Q: What is the starting design, and how does it sit on its target?

A: It is an antibody Fv against an SH3b domain-containing protein from Cyanophyceae.

Target: MTLDKLRSAFLLSTFALAALASLGTPVFARGISTLKAADPNTRINVRTQPTIKSSAPQYGLPGDKVEVIKCVQDKDTKNSDLNWCEVKFVKSKAVGWIRSDFIIFADGGE

Starting design: VH: EVQLVESGGNLVQPGGSLRLSCEVSGFTLSSYEMSWVRQAPGQGLEWLSIIYKGGDADYAESVKDRFTISRPDSKNTLYLQMNSLRAEDTGTYFCARGSYSNPINFEVWGQGTTVTVSS VL: DIQMTQSPSSLSASVGDRVTITCQASQDIYFNLNWYQQKPGKAPKLLIYGADSLHTGVSSKFSGSGSGTHFTLTISSLQPEDIATYYCQQADRLPTSFGGGTKVEIK

Folding the sequences together gives this model.
């Protein structure tokens, strides 16, 4: 069971349901991250693997809402704080890999 | 003003070595992926190598094991060390800066430096 | 590896003509196609990225279209300053590769 399923399985409840409220308001709101870039028209490549050696069949835009599934260390650099994160787009349901510098992480994320 | 200036192109015999430099200004070199691209006389463009923000590199098969891209931390300079040069290495060599959105979108180019490999 | 084929290899047109250049990829590159302009004796200049997005500071006389394996660059009204060789590039993945170029001249 993924972390996202655990959050999703505890659908909307009041704050008084603390065991479920590590669940709080809709789990989606707490697990939802947003894509960013300086130029609002930047096409952010969504890749099949966490590397620029993989194909980029899709793109996201700044402002797009995503659920971060997992992140791995950037294979293309030794000294970067950057990760590749596998994301699921909230609207399109597309899944793929994005470099972490394009992501405004939800609570507690990178 | 963002600028890339290549130097070090020269006439060299087959089997020789040469080091190209690309001096940058107007940006922080370590914040971008950088590439070398060459152009044989009267011919098209060929990507040769990329150096990632953290210093790792990748190479085109045609130059792998002969060329080395590097970016010493203490300098605003990108290098391409070329060993075991061949006649087909003759051309103009450009350094190029990758974009943030895609490292192999070459958004800034130098004017190039010419390498000639002949007897 | 992905091979890029441009056509035509050269063309001549009159000032004011609409010019179209095509580029074909040997494999699906989706939207990841760039166009560059190289004037004689100069470095390449990025015109279009992502098939159809104009790079900052580039004239809107240039436009790009296509997806998958077939792409076009259009110059809406050819002028003397547009004399150049135009290259497409697949930017889907490494190793990246360029088309053979299209040399554009004025009659």
């Amino acid at each position: 069971m993924t972390l996202d399923k655990l959050r999703s399985a505890f659908l909307l409840s009041t704050f008084a349901l603390a065991a479920l409220a590590s669940l709080g308001t809709p789990v989606f709101a707490r697990g939802i991250s947003t894509l960013k870039a300086a130029d609002p028209n930047t096409r952010i490549n969504v890749r099949t693997q966490p590397t620029i050696k993989s194909s980029a069949p899709q793109y996201g835009l700044p402002g797009d809402k995503v659920e971060v599934i997992k992140c791995v260390q950037d294979k293309d650099t030794k000294n970067s704080d950057l990760n590749w994160c596998e994301v699921k787009f909230v609207k399109s349901k597309a899944v793929g890999w994005i470099r972490s510098d394009f992501i405004i992480f939800a609570d507690g994320g990178e | 003003e963002v600028q890339l200036v290549e130097s070090g192109g020269n006439l060299v015999q087959p089997g020789g070595s040469l080091r190209l430099s690309c001096e940058v200004s107007g940006f922080t070199l370590s914040s971008y992926e950088m590439s070398w691209v060459r152009q044989a006389p009267g011919q098209g463009l060929e990507w040769l190598s990329i150096i990632y923000k953290g210093g790792d590199a990748d190479y085109a098969e045609s130059v792998k094991d002969r060329f080395t891209i590097s970016r010493p931390d203490s300098k605003n300079t990108l290098y391409l060390q070329m060993n075991s040069l061949r006649a087909e290495d003759t051309g103009t060599y450009f350094c190029a800066r990758g974009s943030y959105s895609n490292p192999i979108n070459f958004e800034v180019w130098g004017q190039g430096t010419t390498v000639t490999v002949s007897s | 590896d992905i091979q890029m084929t441009q056509s035509p290899s050269s063309l001549s047109a009159s000032v004011g003509d609409r010019v179209t250049i095509t580029c074909q990829a040997s494999q699906d590159i989706y939207f990841n196609l760039n166009w560059y302009q190289q004037k004689p004796g100069k470095a390449p200049k990025l015109l279009i990225y992502g098939a159809d997005s104009l790079h900052t500071g580039v004239s809107s006389k240039f436009s790009g279209s296509g997806s998958g394996t077939h792409f076009t660059l259009t110059i809406s009204s050819l002028q003397p300053e547009d004399i150049a060789t135009y290259y497409c590039q697949q930017a889907d993945r490494l190793p990246t590769s360029f088309g053979g170029g299209t040399k554009v001249e004025i009659k």

The structures and every effect on binding are computational judgments from modelled complexes, not measurements. H: and L: mark the antibody's heavy and light chains, each numbered sequentially, and unprefixed residues are the target's.

The heavy chain forms salt bridges from H:E33 to R99, H:K53 to D101 and H:D58 to K53. The light chain lies along the stretch from I52 to Y59, and L:D52 pairs with R43.

Q: In CDR-L1, L:N32 hydrogen-bonds to the A56 backbone. How does predicted affinity change with L:N32D?

A: It falls. Aspartate only grazes N45 and A56, probably because it lacks the amide that donates the bond. L:Y49 gains a bond to D39, but packing on D76 and Q58 is lost.

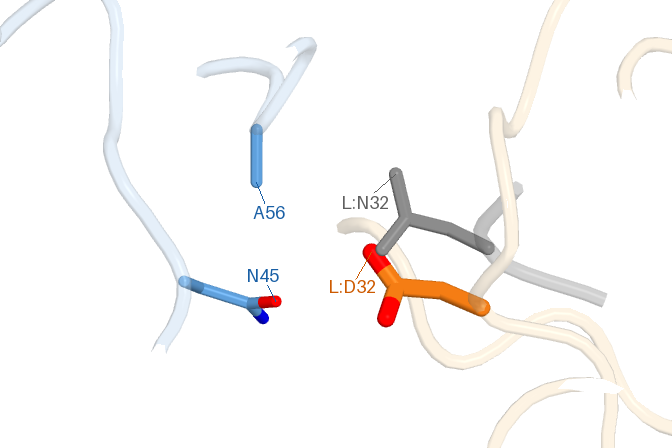
L:N32D near N45 and A56, with the old side chain gray, the new one orange and target residues blue. Here and below, any dashes link polar atoms that lie close in one sampled model; only those that persist from model to model count as bonds in the text.

Q: H:Y52 packs against I52 and D76, H:Y100 brushes F102, and H:P103 rests on I52. Does combining H:Y52K, H:Y100L and H:P103F improve on the running best?

A: No, predicted binding declines sharply, and the complex cannot be placed with confidence. Disturbed packing around I52 is plausible, but no single substitution can be blamed.

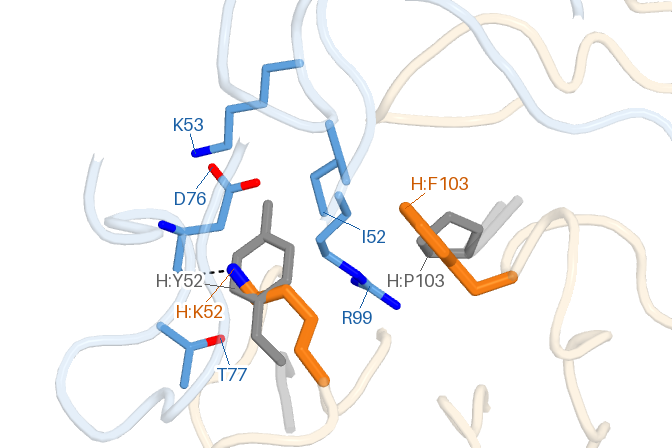
H:Y52K and H:P103F with I52, K53, D76, T77 and R99.

Q: In CDR-L2, the backbone of L:G50 hydrogen-bonds to R43. Is binding preserved with L:G50P?

A: Preserved and improved, in the prediction, so this becomes the running best. Proline trades the bond for packing against R43. Its ring probably offers the long arginine side chain a surface while stiffening the loop.

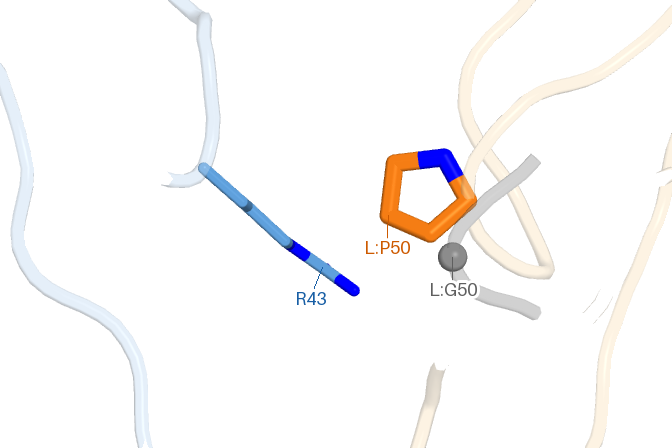
L:G50P beside R43.

Q: In CDR-H3, H:N102 skims N45, R47 and I52, and H:P103 packs on I52. In CDR-L3, L:D92 lies against S55 and bonds to R47 and the A56 backbone. Do H:N102E, H:P103G and L:D92N together strengthen, weaken or preserve binding?

A: They strengthen it, by this estimate, and all three carry forward. H:E102 forms a salt bridge with R47 and a hydrogen bond to N45. L:N92 keeps the old contacts and adds a bond to S55, while H:G103 has no lasting contact. Glutamate's reach and asparagine's hydrogen-bond donor both suit this polar surface, though the credit cannot be divided.

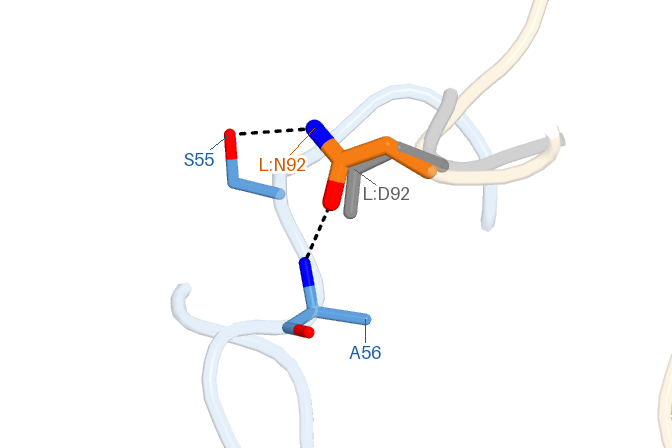
L:D92N beside S55 and A56.

Q: In CDR-H2, H:G54 now sits at the fringe of T77, N79 and S80. Does H:G54S improve recognition?

A: No, predicted recognition worsens. Serine packs against T77 and S80 and H:E102 against N45, while H:S101 leaves F102. These small shifts offer no clear explanation.

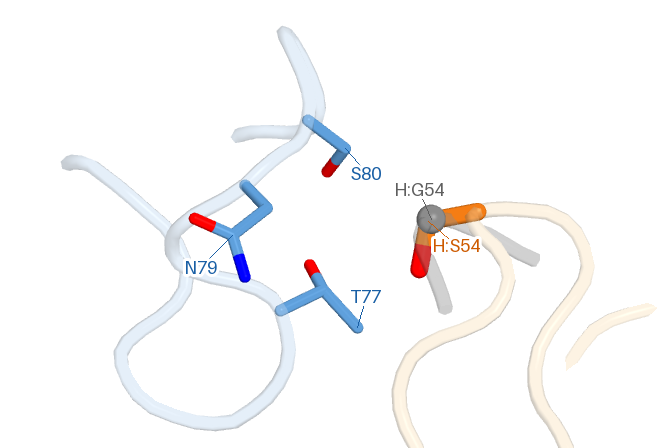
H:G54S near T77, N79 and S80.

Q: L:F31 packs against Q58 and Y59. What is the predicted effect of L:F31H on binding?

A: None. Histidine keeps the Y59 packing and bonds to N45, as does L:N32, while H:D56 loses a bond to N79. Either flat ring seems to serve, and the running best keeps phenylalanine.

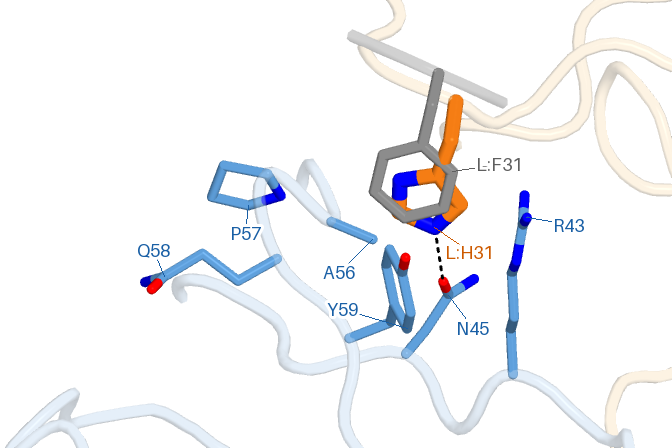
L:F31H with R43, N45 and A56 through Y59.

Q: Next door, L:Y30 lies on A56 and P57. What does L:Y30R do to predicted affinity?

A: It falls steeply, leaving no reliable pose. Aromatic rings stack well on proline, and a flexible, charged arginine is probably a poor cover for this small nonpolar patch.

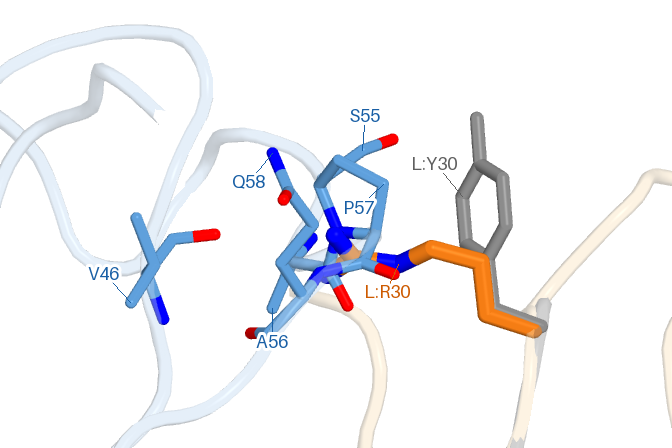
L:Y30R overlaid on the earlier design's pose, with V46 and S55 through Q58.

Q: L:N92 bonds to S55 and the A56 backbone, and to R47 through its own backbone. Does L:N92S bind better than the running best?

A: No, predicted binding declines. Only the R47 bond survives at this position, although L:R93 picks up a bond to S55. Serine is probably too short to span S55 and A56.

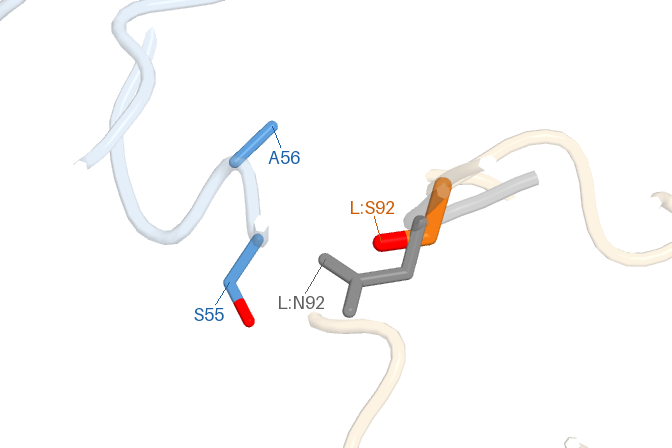
L:N92S beside S55 and A56.

Q: L:L94 packs against I52, and their backbones share a hydrogen bond. Does binding survive L:L94G?

A: It is greatly reduced in the prediction. The backbone bond remains, but the packing goes, along with heavy-chain contacts to D76 and N79. Leucine's nonpolar contact with I52 likely steadies the wider interface.

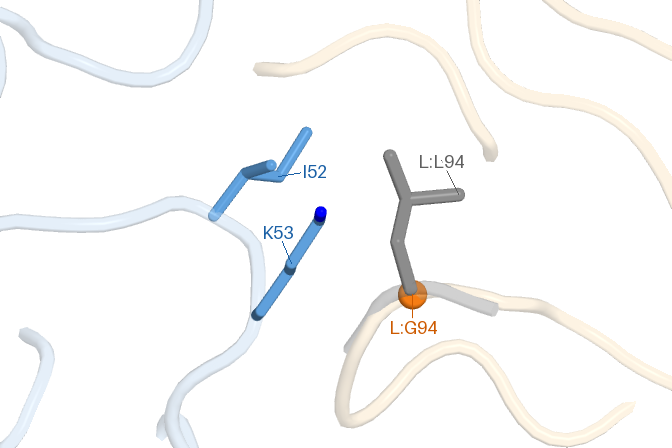
L:L94G beside I52 and K53.

Q: H:D58 pairs with K53 near the like-charged D76, L:Y30 covers A56 and P57, and framework residue L:Y49 has no stable contact. What is your estimate for H:D58P, L:Y30K and L:Y49N together?

A: They greatly weaken predicted binding, and no trustworthy pose emerges. Lysine at L:30 echoes the arginine variant, but proline also removes a salt-bridge partner and may distort the backbone, so the cause is unresolved.

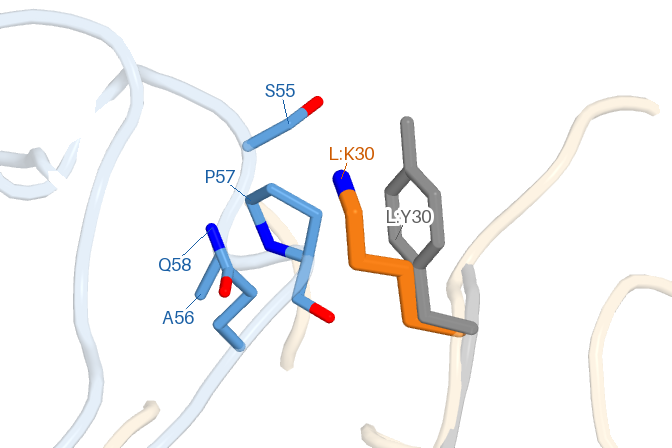
L:Y30K overlaid on the earlier design's pose, with S55 through Q58.

Q: H:S101 packs on F102, and L:R93 on K53 and S54. Do H:S101G and L:R93Y improve recognition?

A: No, predicted recognition is about the same, and neither is kept. Tyrosine covers the same residues as arginine, suggesting that charge is not essential there. The H:G101 backbone bonds to R99, which may offset the lost F102 contact.

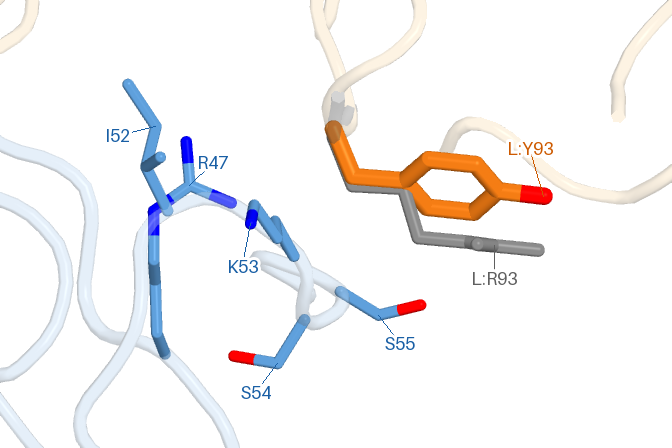
L:R93Y with R47 and I52 through S55.

Q: L:A91 makes only glancing contact with N45 and R47. What is the predicted effect of L:A91G?

A: None, so alanine stays. Glycine still skims R47, but CDR-H3 rearranges its contacts. H:E102 gives up its N45 bond and R47 salt bridge for a bond to T42, H:S101 pairs backbones with N45, and H:Y100 meets I52. The gains and losses apparently balance.

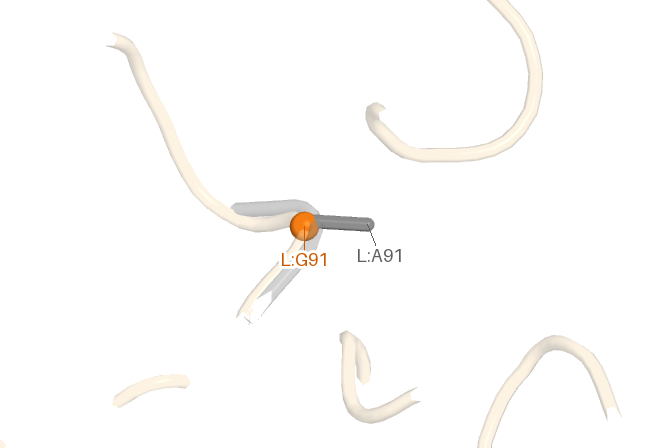
Close-up of L:A91G, with no target residue near enough to draw.

Q: H:G54 borders T77, N79 and S80, while H:E107 has no persistent target contact. How does predicted affinity respond to H:G54S with H:E107D?

A: It rises, and the pair joins the running best. H:S54 only brushes T77 and S80, and H:D107 stays off the target. However, H:Y100 now packs against D39 and T42, and H:S101 leaves F102 and bonds to the N45 backbone. Since H:G54S alone was unfavorable, the shorter acid may reposition CDR-H3, either by itself or together with the serine.

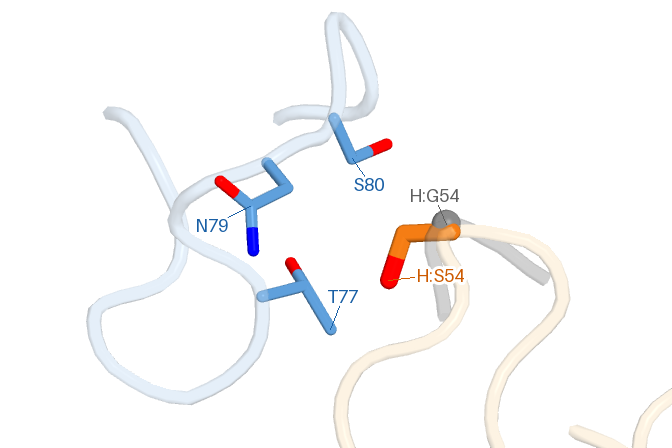
H:G54S in the paired variant, near T77, N79 and S80.

Q: L:N92 still bonds to R47, S55 and A56. Does L:N92E improve on the running best?

A: No, predicted binding declines. Glutamate keeps the R47 and A56 bonds and packs against S55 and A56, but loses its bond to S55, which L:Y30 takes up. Some heavy-chain contacts also go. As with serine, asparagine's length and amide seem hard to replace.

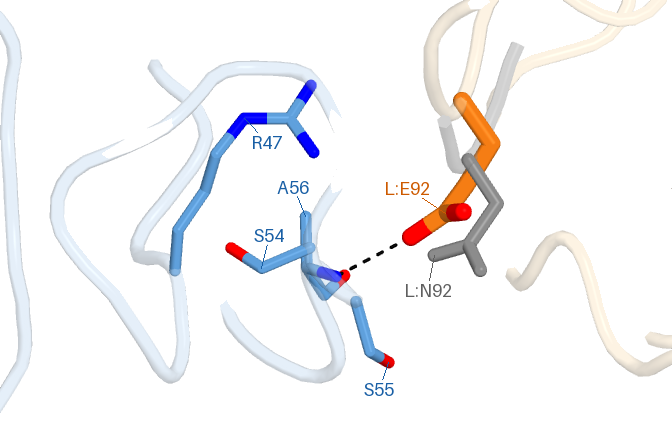
L:N92E with R47, S54, S55 and A56.

Q: L:L94 holds I52 through both packing and a backbone bond. Is binding preserved with L:L94F?

A: No, it is much reduced in the prediction. Phenylalanine keeps both contacts and adds packing on K53, so the contacts alone do not explain the drop. Taken with glycine, it suggests a site that fits leucine's size and shape closely.

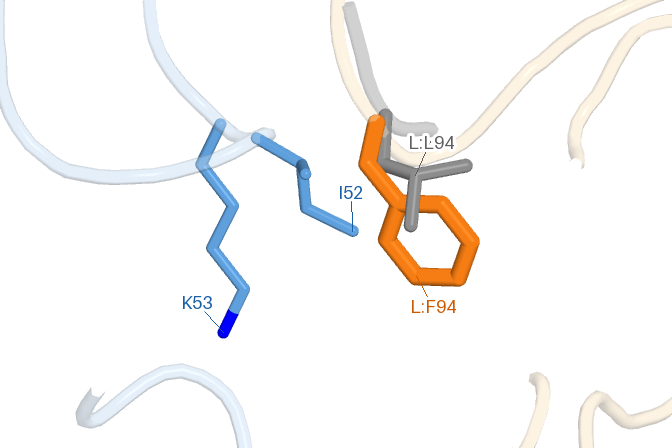
L:L94F beside I52 and K53.

Q: H:D56 bonds to K78 and N79 and packs on T77 and N79. H:E102 pairs with R47, bonds to N45 and touches I52, W84 and R99. L:N92 bonds to R47, S55 and A56. What is your estimate for H:D56S, H:E102N and L:N92D?

A: They weaken binding greatly, by this estimate. H:S56 keeps only a bond to the K78 backbone, H:N102 barely reaches the target, and L:D92 loses the S55 bond. H:Y100 and H:S101 also shed contacts. Two of these substitutions restore starting residues, which fits the earlier gain, but the loss at H:56 could matter too.

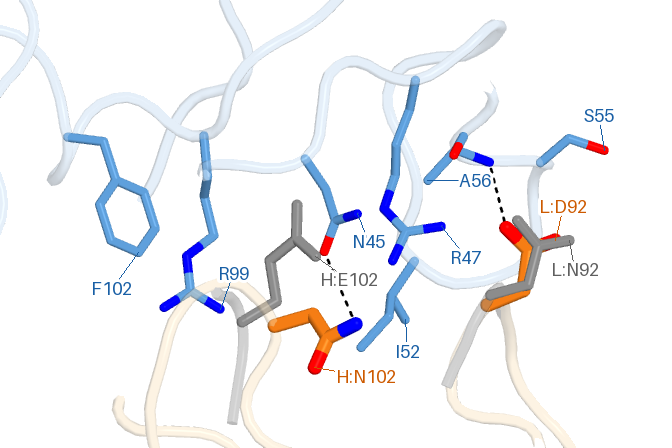
H:E102N and L:N92D with N45, R47, I52, S55, A56, R99 and F102.

Q: H:S54 grazes T77 and S80, H:I104 packs on I52, and L:P50 on R43. Do H:S54Y, H:I104L and L:P50D improve recognition?

A: No, predicted recognition worsens. H:L104 still meets I52, and L:D50 packs on R43 and bonds to it through the backbone, without a salt bridge. H:Y54 lands on N79 and L82, while H:D56 loses its hold on N79. Tyrosine may displace that aspartate, though losing the proline could also contribute.

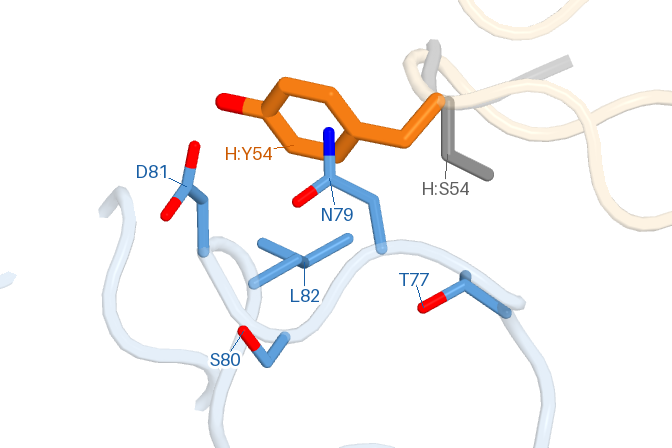
H:S54Y with T77 and N79 through L82.

Q: H:D58 forms a salt bridge with K53, close to the acidic D76. What is the predicted effect of H:D58E?

A: None, and aspartate stays. Glutamate keeps both the salt bridge and the unfavorable neighbor, so this position seems to tolerate either acid.

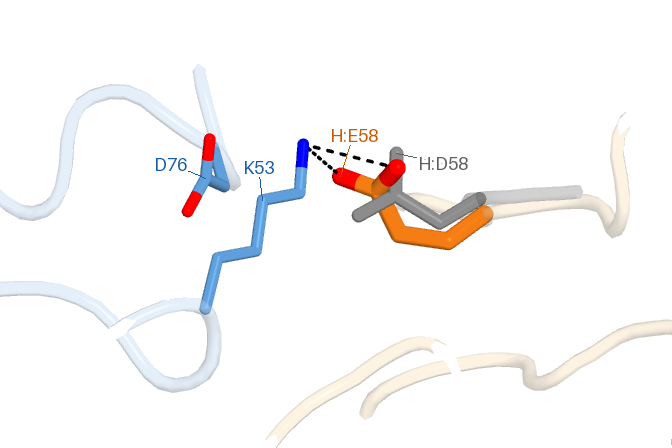
H:D58E near K53 and D76.

Q: Which design is best overall?

A: The one carrying L:G50P, L:D92N, H:G54S, H:N102E, H:P103G and H:E107D. Its predicted binding is far better than the starting design's, and its interface is modelled with confidence.

Final design: VH: EVQLVESGGNLVQPGGSLRLSCEVSGFTLSSYEMSWVRQAPGQGLEWLSIIYKSGDADYAESVKDRFTISRPDSKNTLYLQMNSLRAEDTGTYFCARGSYSEGINFDVWGQGTTVTVSS VL: DIQMTQSPSSLSASVGDRVTITCQASQDIYFNLNWYQQKPGKAPKLLIYPADSLHTGVSSKFSGSGSGTHFTLTISSLQPEDIATYYCQQANRLPTSFGGGTKVEIK

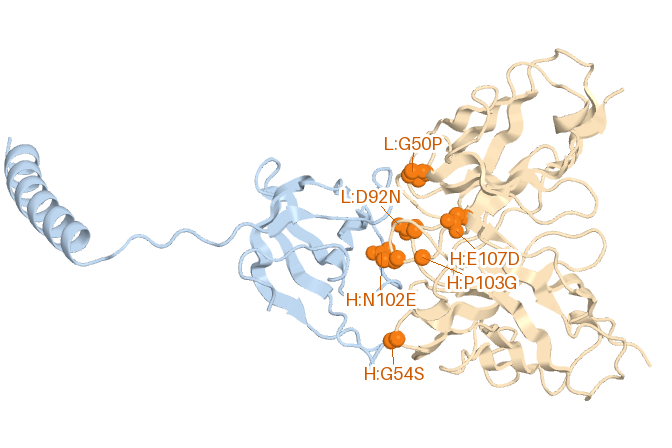
The whole final complex, with the target pale blue, the binder pale orange and side chains that differ from the start as orange spheres.

Q: What does this target want from a binder?

A: The predictions favor closely fitted side chains along I52 to P57: leucine at L:94 against I52, tyrosine at L:30 over A56 and P57, and asparagines at L:32 and L:92 for hydrogen bonds to A56 and S55. Proline at L:50 suits R43, and either phenylalanine or histidine at L:31 can meet Y59.

On the heavy chain, the favored design sets acids against basic residues, with H:E33 at R99, H:E102 at R47 and either acid at H:58 facing K53. It also has H:K53 paired with D101, H:Y52 on I52 and H:D56 holding K78 and N79. The evidence here is less direct, since these positions mostly changed in groups or not at all, and one variant loses the R47 salt bridge at no predicted cost.

The predictions argue against a basic residue at L:30, aspartate at L:32, serine or glutamate at L:92, and glycine or phenylalanine at L:94. They favor serine at H:54 only alongside H:D107, so a substitution is best judged in the company it will keep.